A lone phenylalanine, surrounded by leucines and arginines, marks the site in question on a helicase associated domain-containing protein from the Streptomyces griseus group.

The target sequence, which may be one domain of that protein: MPTPGSKEGGRLPARERAFRRGLAAARSFLEREGHLDVPQRHIEAFDGDHVRLGQWLSNVRRRRSTLSP

The starting binder, a nanobody: DVQLVESGGGLVHPGGSLRLSCAASGRTSSILVTGWFRQAPGKDREFVAAIIWGGGDTYYADSVQGRFTISRDNDKNSVYLQMNSLKPEDTAVYYCAAIVVRSSGGSYSYNMYWGRGTQVTVSS

Predicted starting complex, target first:
Amino acid sequence: MPTPGSKEGGRLPARERAFRRGLAAARSFLEREGHLDVPQRHIEAFDGDHVRLGQWLSNVRRRRSTLSP
Amino acid sequence: DVQLVESGGGLVHPGGSLRLSCAASGRTSSILVTGWFRQAPGKDREFVAAIIWGGGDTYYADSVQGRFTISRDNDKNSVYLQMNSLKPEDTAVYYCAAIVVRSSGGSYSYNMYWGRGTQVTVSS
């Protein structure tokens, strides 16, 4: 699938793809397990892909911290 | 324990604009990321946009990049999707979704919640 209108070379598409892969992995886990209690070291295998879902969730959690004093 | 309610859908002409809102209630301090998905008739639900709470990083599907803007209002626990330059192919039910986290027994537990959706129709 072509990447239409890349504005900053491959950087934006790669970052968007990585996020979407993590989100798709979360949906895959939820659909299979009925919950999203993902162990930290869990790797989700789906559609021929492998995503470090536990790490992805931890990274999103750490990025949630507010910088608004 | 988080509830999401979408609003702002409707019928617009091609080239028009709409602003969707997703109001969160309940344990809103637990929200990690809020996003929008859409589902057109006969198709799977597809990712549109997401924003990470706190830091504010945003992510968009290729098909909406440059036309849609996701943002949030800290005071109202709400996330918005500004949709400009709308096309007939943007016609879909738009769903708000959120990933939340809880601390439980010394570890983290996550969940994903969905709103009921709001219809967007782009037609001449």

All structures and binding effects here are predicted by computation, and none is measured. Numbering is sequential along each chain, not by an antibody scheme. Each trial changes the baseline, the best binder so far, whose loops (CDR1, CDR2 and CDR3) and framework meet a mostly helical surface.

Is predicted binding diminished by p.Gly54Thr/p.Asn111Pro, where the CDR2 glycine grazes target Arg63 and Arg64, and the CDR3 asparagine grazes target Leu30 and Leu36?

Yes, greatly, and no reliable pose emerges. Both replacements restrict the backbone and may distort their loops, though their effects cannot be separated.

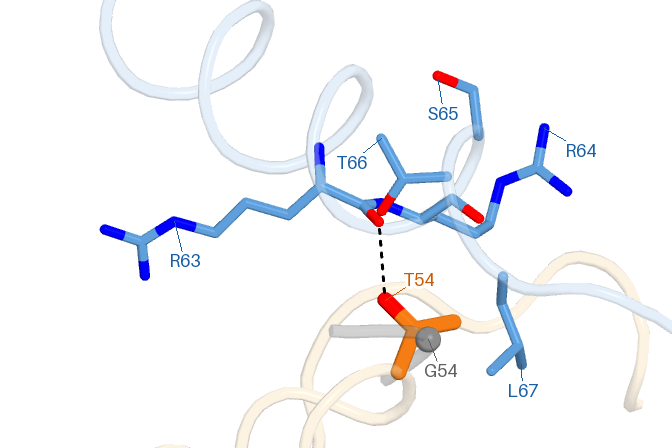
The p.Gly54Thr change near target Arg63 and Arg64, with the old side chain gray, the new one orange and target residues blue. The close-ups each come from a single predicted structure, whose polar contacts are dashed; some don't hold up in repeat predictions, and the text doesn't count them.

What does p.Ser29Asp/p.Gly55Asp do to the interaction, given that CDR1 Ser29 has a backbone hydrogen bond with target Arg64, and Gly55 bonds backbone to backbone with target Arg63?

It tightens the modelled interaction, and both changes enter the baseline. Asp29 keeps the hydrogen bond, Asp55 forms a salt bridge with target Arg63, and binder Asp57 gains one with target Arg15. Negative charge probably suits this arginine-rich edge.

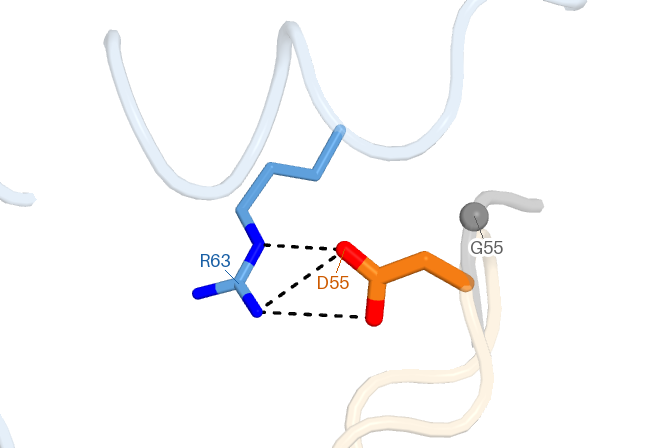
The p.Gly55Asp change beside target Arg63.

How is affinity affected by p.Leu32Asp/p.Asp55Arg, which replaces a CDR1 leucine lying against target Val60, Arg61 and Arg64, and the aspartate paired with target Arg63?

Predicted affinity decreases sharply, and the binder cannot be placed with confidence. Likely causes are a charge facing nonpolar target Val60, repulsion from target Arg63, or both.

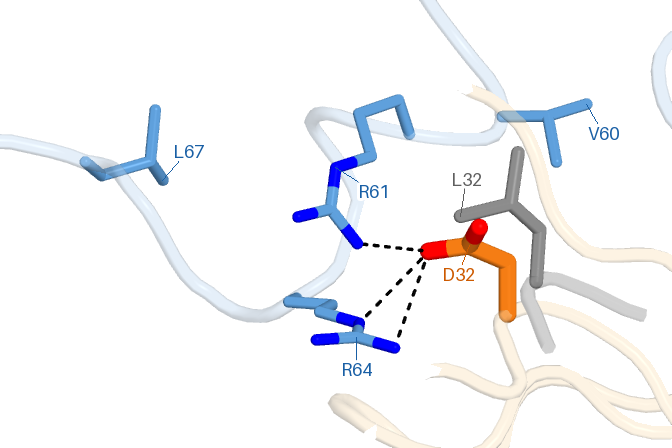
The p.Leu32Asp change among target Val60, Arg61 and Arg64.

Is binding diminished by p.Ala50Phe/p.Gly54Tyr in CDR2, where the alanine rests on target Phe19 and the glycine skims target Arg63 and Arg64?

Yes, predicted binding is much diminished. Phe50 reaches target Phe19 and Leu23, while Tyr54 finds no lasting partner. These contacts do not explain the loss, although crowding or reduced loop flexibility might.

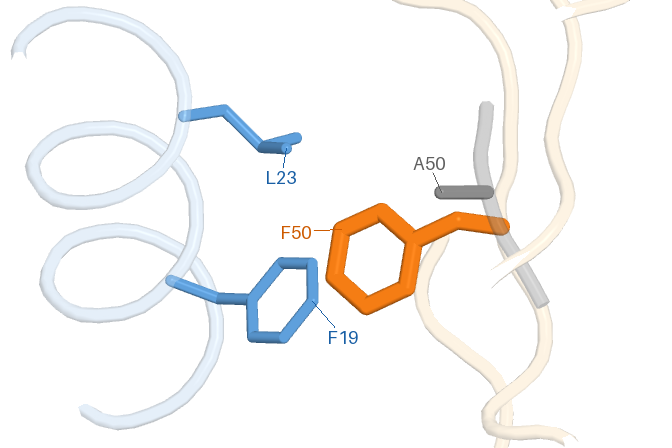
The p.Ala50Phe change next to target Phe19 and Leu23.

What does p.Ser30Tyr/p.Val33Ala do to the interaction, when these CDR1 residues make only light contact, the serine with target Arg64 and the valine with target Phe19 and Val60?

It greatly loosens the modelled interaction, leaving no dependable pose. Light contacts hardly account for that, so added bulk or lost support may be reshaping the loop.

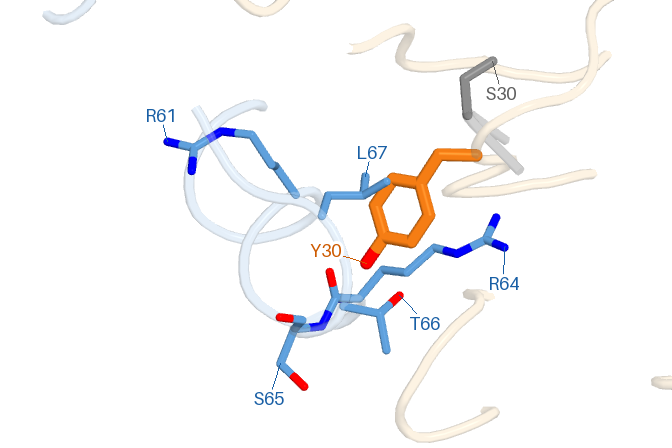
The p.Ser30Tyr change near target Arg61 and Arg64, with the variant laid onto the baseline's pose.

What is the effect on affinity of p.Gly54Arg/p.Asp55Ser, which replaces the glycine bordering target Arg63 and Arg64 and the aspartate bridging to Arg63?

Computed affinity falls steeply. Both new residues touch target Arg63, but Ser55 offers no salt bridge and Arg54 brings a like charge close. Binder Asp29 also loses its bond to target Arg64. Trading attraction for repulsion is a plausible cause.

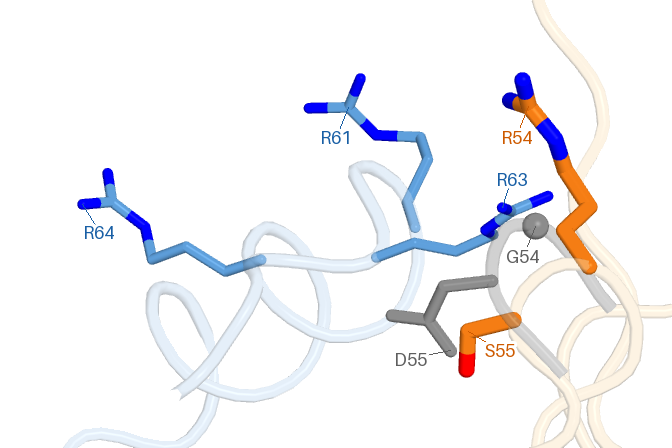
The p.Gly54Arg/p.Asp55Ser changes by target Arg61, Arg63 and Arg64.

Is binding diminished by p.Asp29Ser/p.Ser103Lys, where Asp29 has a backbone hydrogen bond with target Arg64 and CDR3 Ser103 has no persistent contact?

No, predicted binding is about the same, and the baseline stays. Ser29 makes the same bond, and Lys103 finds no regular partner. This suggests that the earlier gain owes more to Asp55 than to Asp29, though the added lysine clouds the comparison.

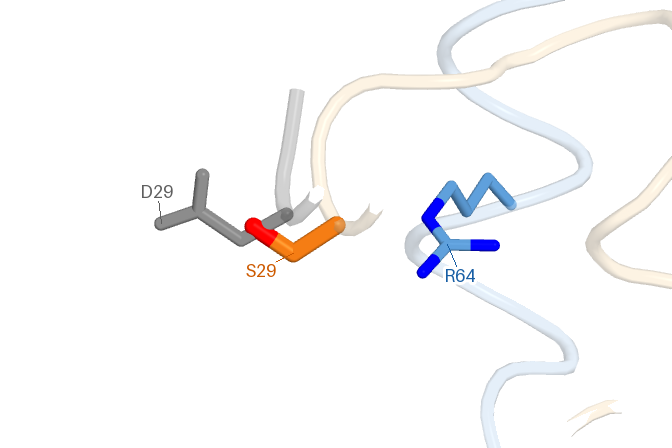
The p.Asp29Ser change beside target Arg64.

What does p.Ile31Thr/p.Tyr59Arg do to the interaction? In CDR1, Ile31 has a backbone hydrogen bond with target Arg64. In CDR2, Tyr59 lies against target Arg15, Glu16 and Phe19 and hydrogen-bonds to target Arg63.

The predicted interaction loosens severely, with no trustworthy pose. Losing the aromatic ring, adding positive charge near arginines or weakening the packing of CDR1 could each contribute.

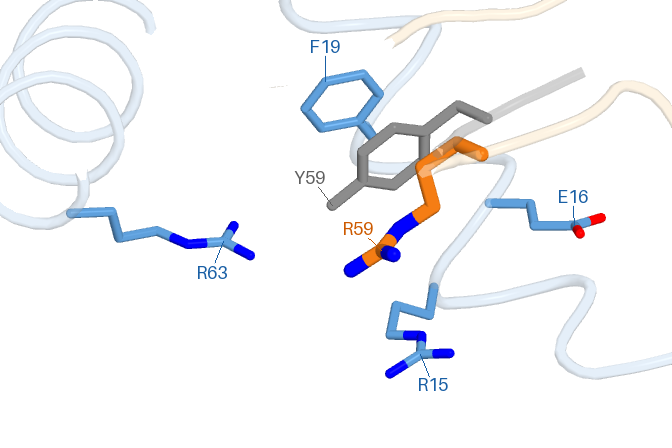
The p.Tyr59Arg change among target Arg15, Glu16, Phe19 and Arg63.

How does affinity respond to p.Ile52Glu/p.Asn111Ala, where the CDR2 isoleucine sits against target Phe19 and Arg63, and the asparagine brushes target Leu30 and Leu36?

Predicted affinity increases, and both changes join the baseline. Glu52 keeps the isoleucine's contacts and adds a salt bridge with target Arg63, while Ala111 just reaches target Leu36. Binder Trp53 now leans on target Arg64, although binder Arg72 brings a like charge near it. Binder Asp57 and Tyr59 lose their bonds to target Arg63, as does binder Ser109 with target Asp37. Glutamate may suit the spot by combining packing with charge, but the alanine's share is unknown.

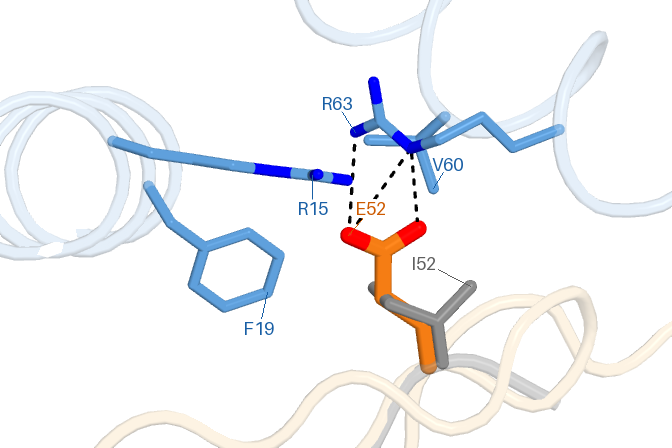
The p.Ile52Glu change by target Phe19 and Arg63.

Is binding diminished by p.Val101Ala/p.Ser103Arg in CDR3, where the valine touches target Arg61 and the serine has no stable partner?

No, it is essentially undiminished in the prediction, and the baseline is retained. Ala101 still meets target Arg61 and Arg103 stays unengaged, so the valine's extra bulk seems dispensable.

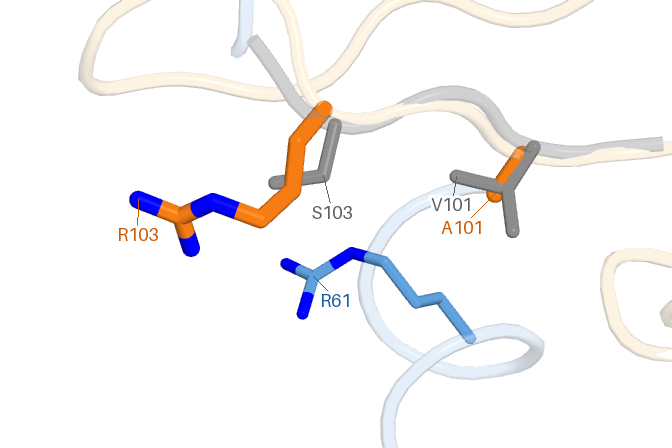
The p.Val101Ala/p.Ser103Arg changes with target Arg61.

What does p.Leu32His/p.Tyr59Pro do to the interaction, with the leucine nestled against target Val60, Arg61 and Arg64, and the tyrosine against target Glu16 and Phe19?

It loosens the computed interaction drastically, and the binder's placement becomes uncertain. Histidine may be too polar for the leucine's niche, while proline removes an aromatic ring and could disturb the backbone.

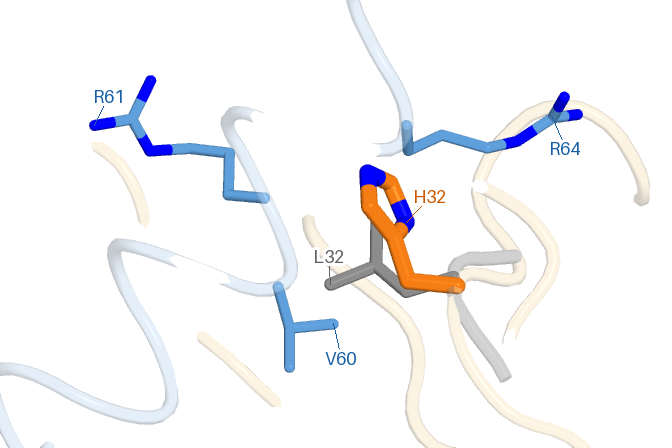
The p.Leu32His change among target Val60, Arg61 and Arg64.

What is the effect of p.Tyr108Leu/p.Tyr110Arg on affinity? In CDR3, Tyr108 rests on target Arg61, while Tyr110 covers target Leu36 and Leu57 and hydrogen-bonds to that same arginine.

Expected affinity decreases greatly, and no convincing complex forms. Tyrosine offers both a nonpolar face and a hydroxyl, so arginine is probably a poor substitute beside leucines and a positive charge. Losing the ring at binder position 108 may also matter.

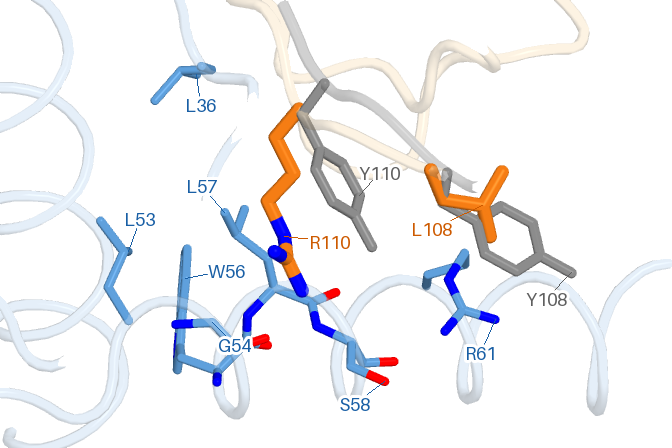
The p.Tyr108Leu/p.Tyr110Arg changes near target Leu36, Leu57 and Arg61, with the variant laid onto the baseline's pose.

Is binding diminished by p.Tyr59Asp/p.Ile99Asp, where the tyrosine meets target Glu16 and Phe19, and the CDR3 isoleucine presses on target Trp56?

Yes, predicted binding drops heavily, without a reliable pose. Despite the site's many arginines, these aspartates would face aromatic rings and a glutamate, probably poor surroundings for negative charge.

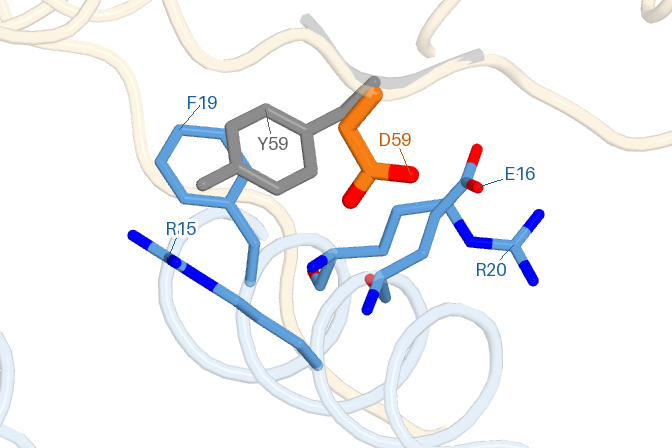
The p.Tyr59Asp change near target Glu16 and Phe19, with the variant laid onto the baseline's pose.

What does p.Asp57Ser/p.Val101Ala do to the interaction, given the CDR2 aspartate's salt bridge with target Arg15 and the valine's contact with target Arg61?

Nothing notable; the modelled interaction holds, and the baseline stands. Ser57 only grazes target Arg15, Ala101 keeps its contact, and binder Glu52 loses its packing against target Arg63. The bridge to target Arg15 appears nonessential.

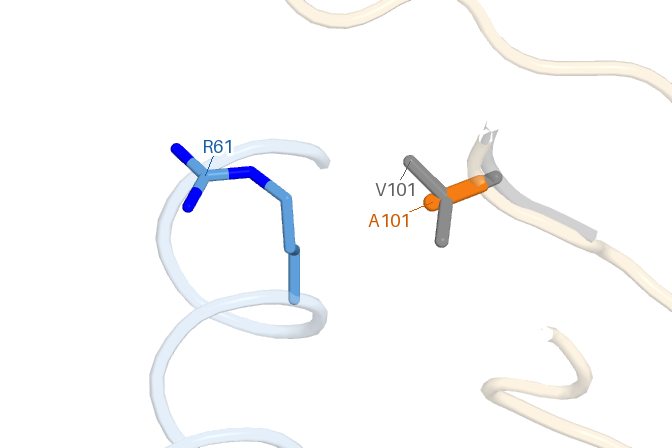
The p.Val101Ala change beside target Arg61.

How is affinity affected by p.Asp29Thr/p.Tyr110Val, where the aspartate now only skims target Arg64, and the tyrosine spans target Leu36 and Leu57 while bonding to target Arg61?

Predicted affinity falls sharply, and the pose is unresolved. Valine lacks tyrosine's reach and hydroxyl, which seems the likelier cause, though the threonine is not tested alone.

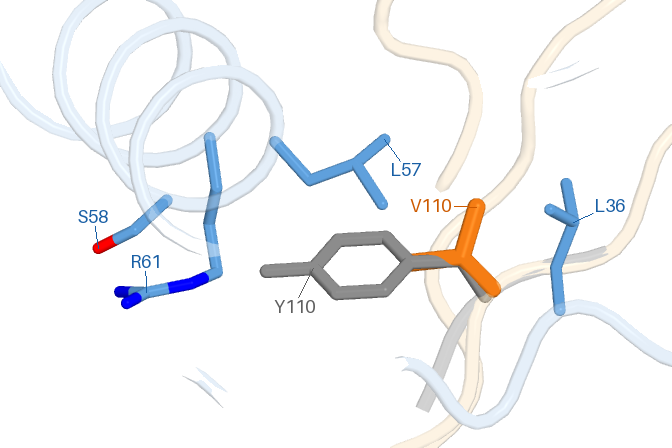
The p.Tyr110Val change near target Leu36, Leu57 and Arg61, with the variant laid onto the baseline's pose.

Is binding diminished by p.Asp57Gln/p.Ile99Pro, which replaces the aspartate paired with target Arg15 and the isoleucine against target Trp56?

Yes, computed binding is far weaker, with no credible placement. Since binder position 57 tolerates serine, suspicion leans toward the proline, which could distort the base of CDR3 and spoil its nonpolar contact.

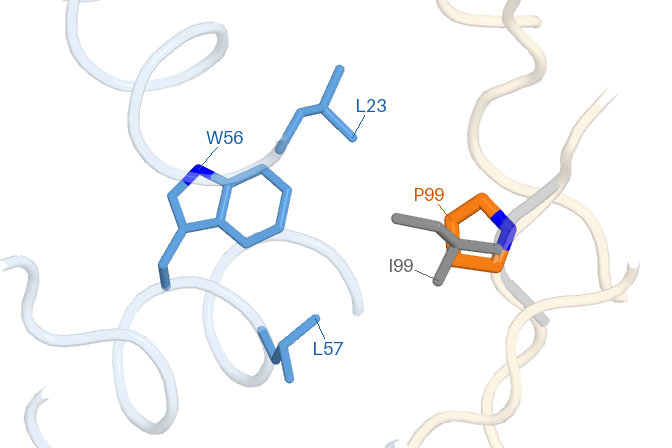
The p.Ile99Pro change by target Leu23, Trp56 and Leu57.

What does p.Asp29Ser/p.Val100Thr do to the interaction, when the aspartate lightly meets target Arg64 and the CDR3 valine has no consistent contact?

The predicted interaction holds about level, so neither change is kept. Ser29 grazes target Arg64, Thr100 remains unengaged, and binder Ser109 regains its hydrogen bond to target Asp37. Both changed positions seem peripheral.

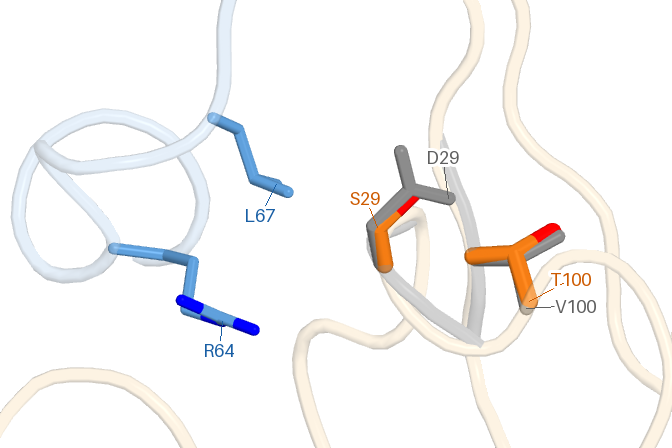
The p.Asp29Ser/p.Val100Thr changes with target Arg64 and Leu67, the baseline laid onto the variant's pose.

What is the effect on affinity of p.Tyr59Arg/p.Val101Pro, where the tyrosine lies on target Glu16 and Phe19, and the valine on target Arg61?

Predicted affinity decreases. Arg59 contacts target Phe19 and Arg20, and Pro101 still meets target Arg61. Binder Val33 shifts from target Phe19 to Trp56 and Val60, and binder Asp44 gains a salt bridge with target Arg27, but binder Glu52 loses its packing against target Phe19 and Arg63. A poorer fit around the phenylalanine may outweigh the gains.

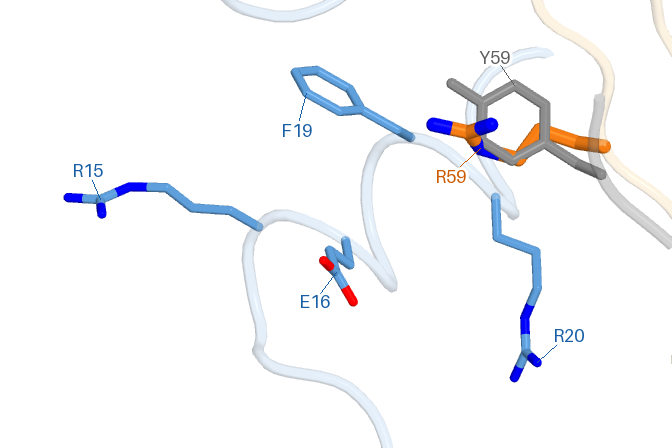
The p.Tyr59Arg change among target Glu16, Phe19 and Arg20.

Which design is best overall?

It carries p.Ser29Asp/p.Ile52Glu/p.Gly55Asp/p.Asn111Ala, has a confidently modelled interface, and is predicted to bind far better than the starting nanobody.

Its sequence: DVQLVESGGGLVHPGGSLRLSCAASGRTDSILVTGWFRQAPGKDREFVAAIEWGDGDTYYADSVQGRFTISRDNDKNSVYLQMNSLKPEDTAVYYCAAIVVRSSGGSYSYAMYWGRGTQVTVSS

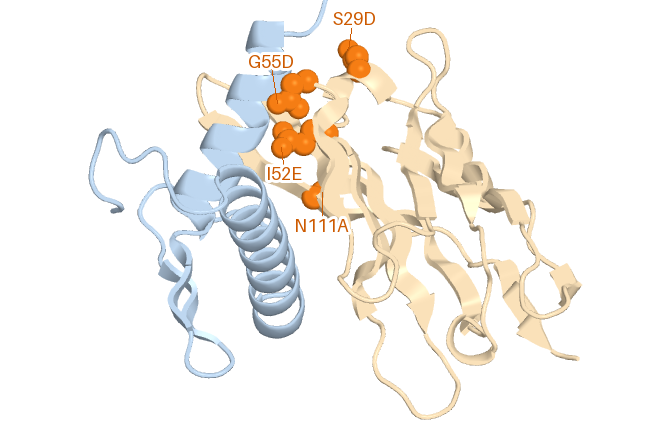
The whole final complex, with the target pale blue, the binder pale orange and side chains that differ from the start as orange spheres.

What does this target want from a binder?

The predictions favor acidic CDR2 side chains near target Arg63. Binder Glu52 holds that salt bridge in the final design, where binder Asp55 lies against target Leu67. They also favor keeping nonpolar and aromatic contacts: binder Leu32 on target Val60, Tyr59 and the small Ala50 on target Phe19, Ile99 on target Trp56, Tyr108 on target Arg61, and Tyr110 on target Leu36 and Leu57. The binder's Phe37, Phe47 and Met112 together cover target Arg20, Leu23, Arg27 and Leu30, though no trial tests them.

Binder positions 29, 57, 100, 101 and 103 each tolerate some substitution. The predictions disfavor positive charge near target Arg63, acids facing nonpolar patches, larger residues in place of binder Gly54, and new prolines in the loops. Because every trial pairs its changes, these preferences for individual positions remain inferences.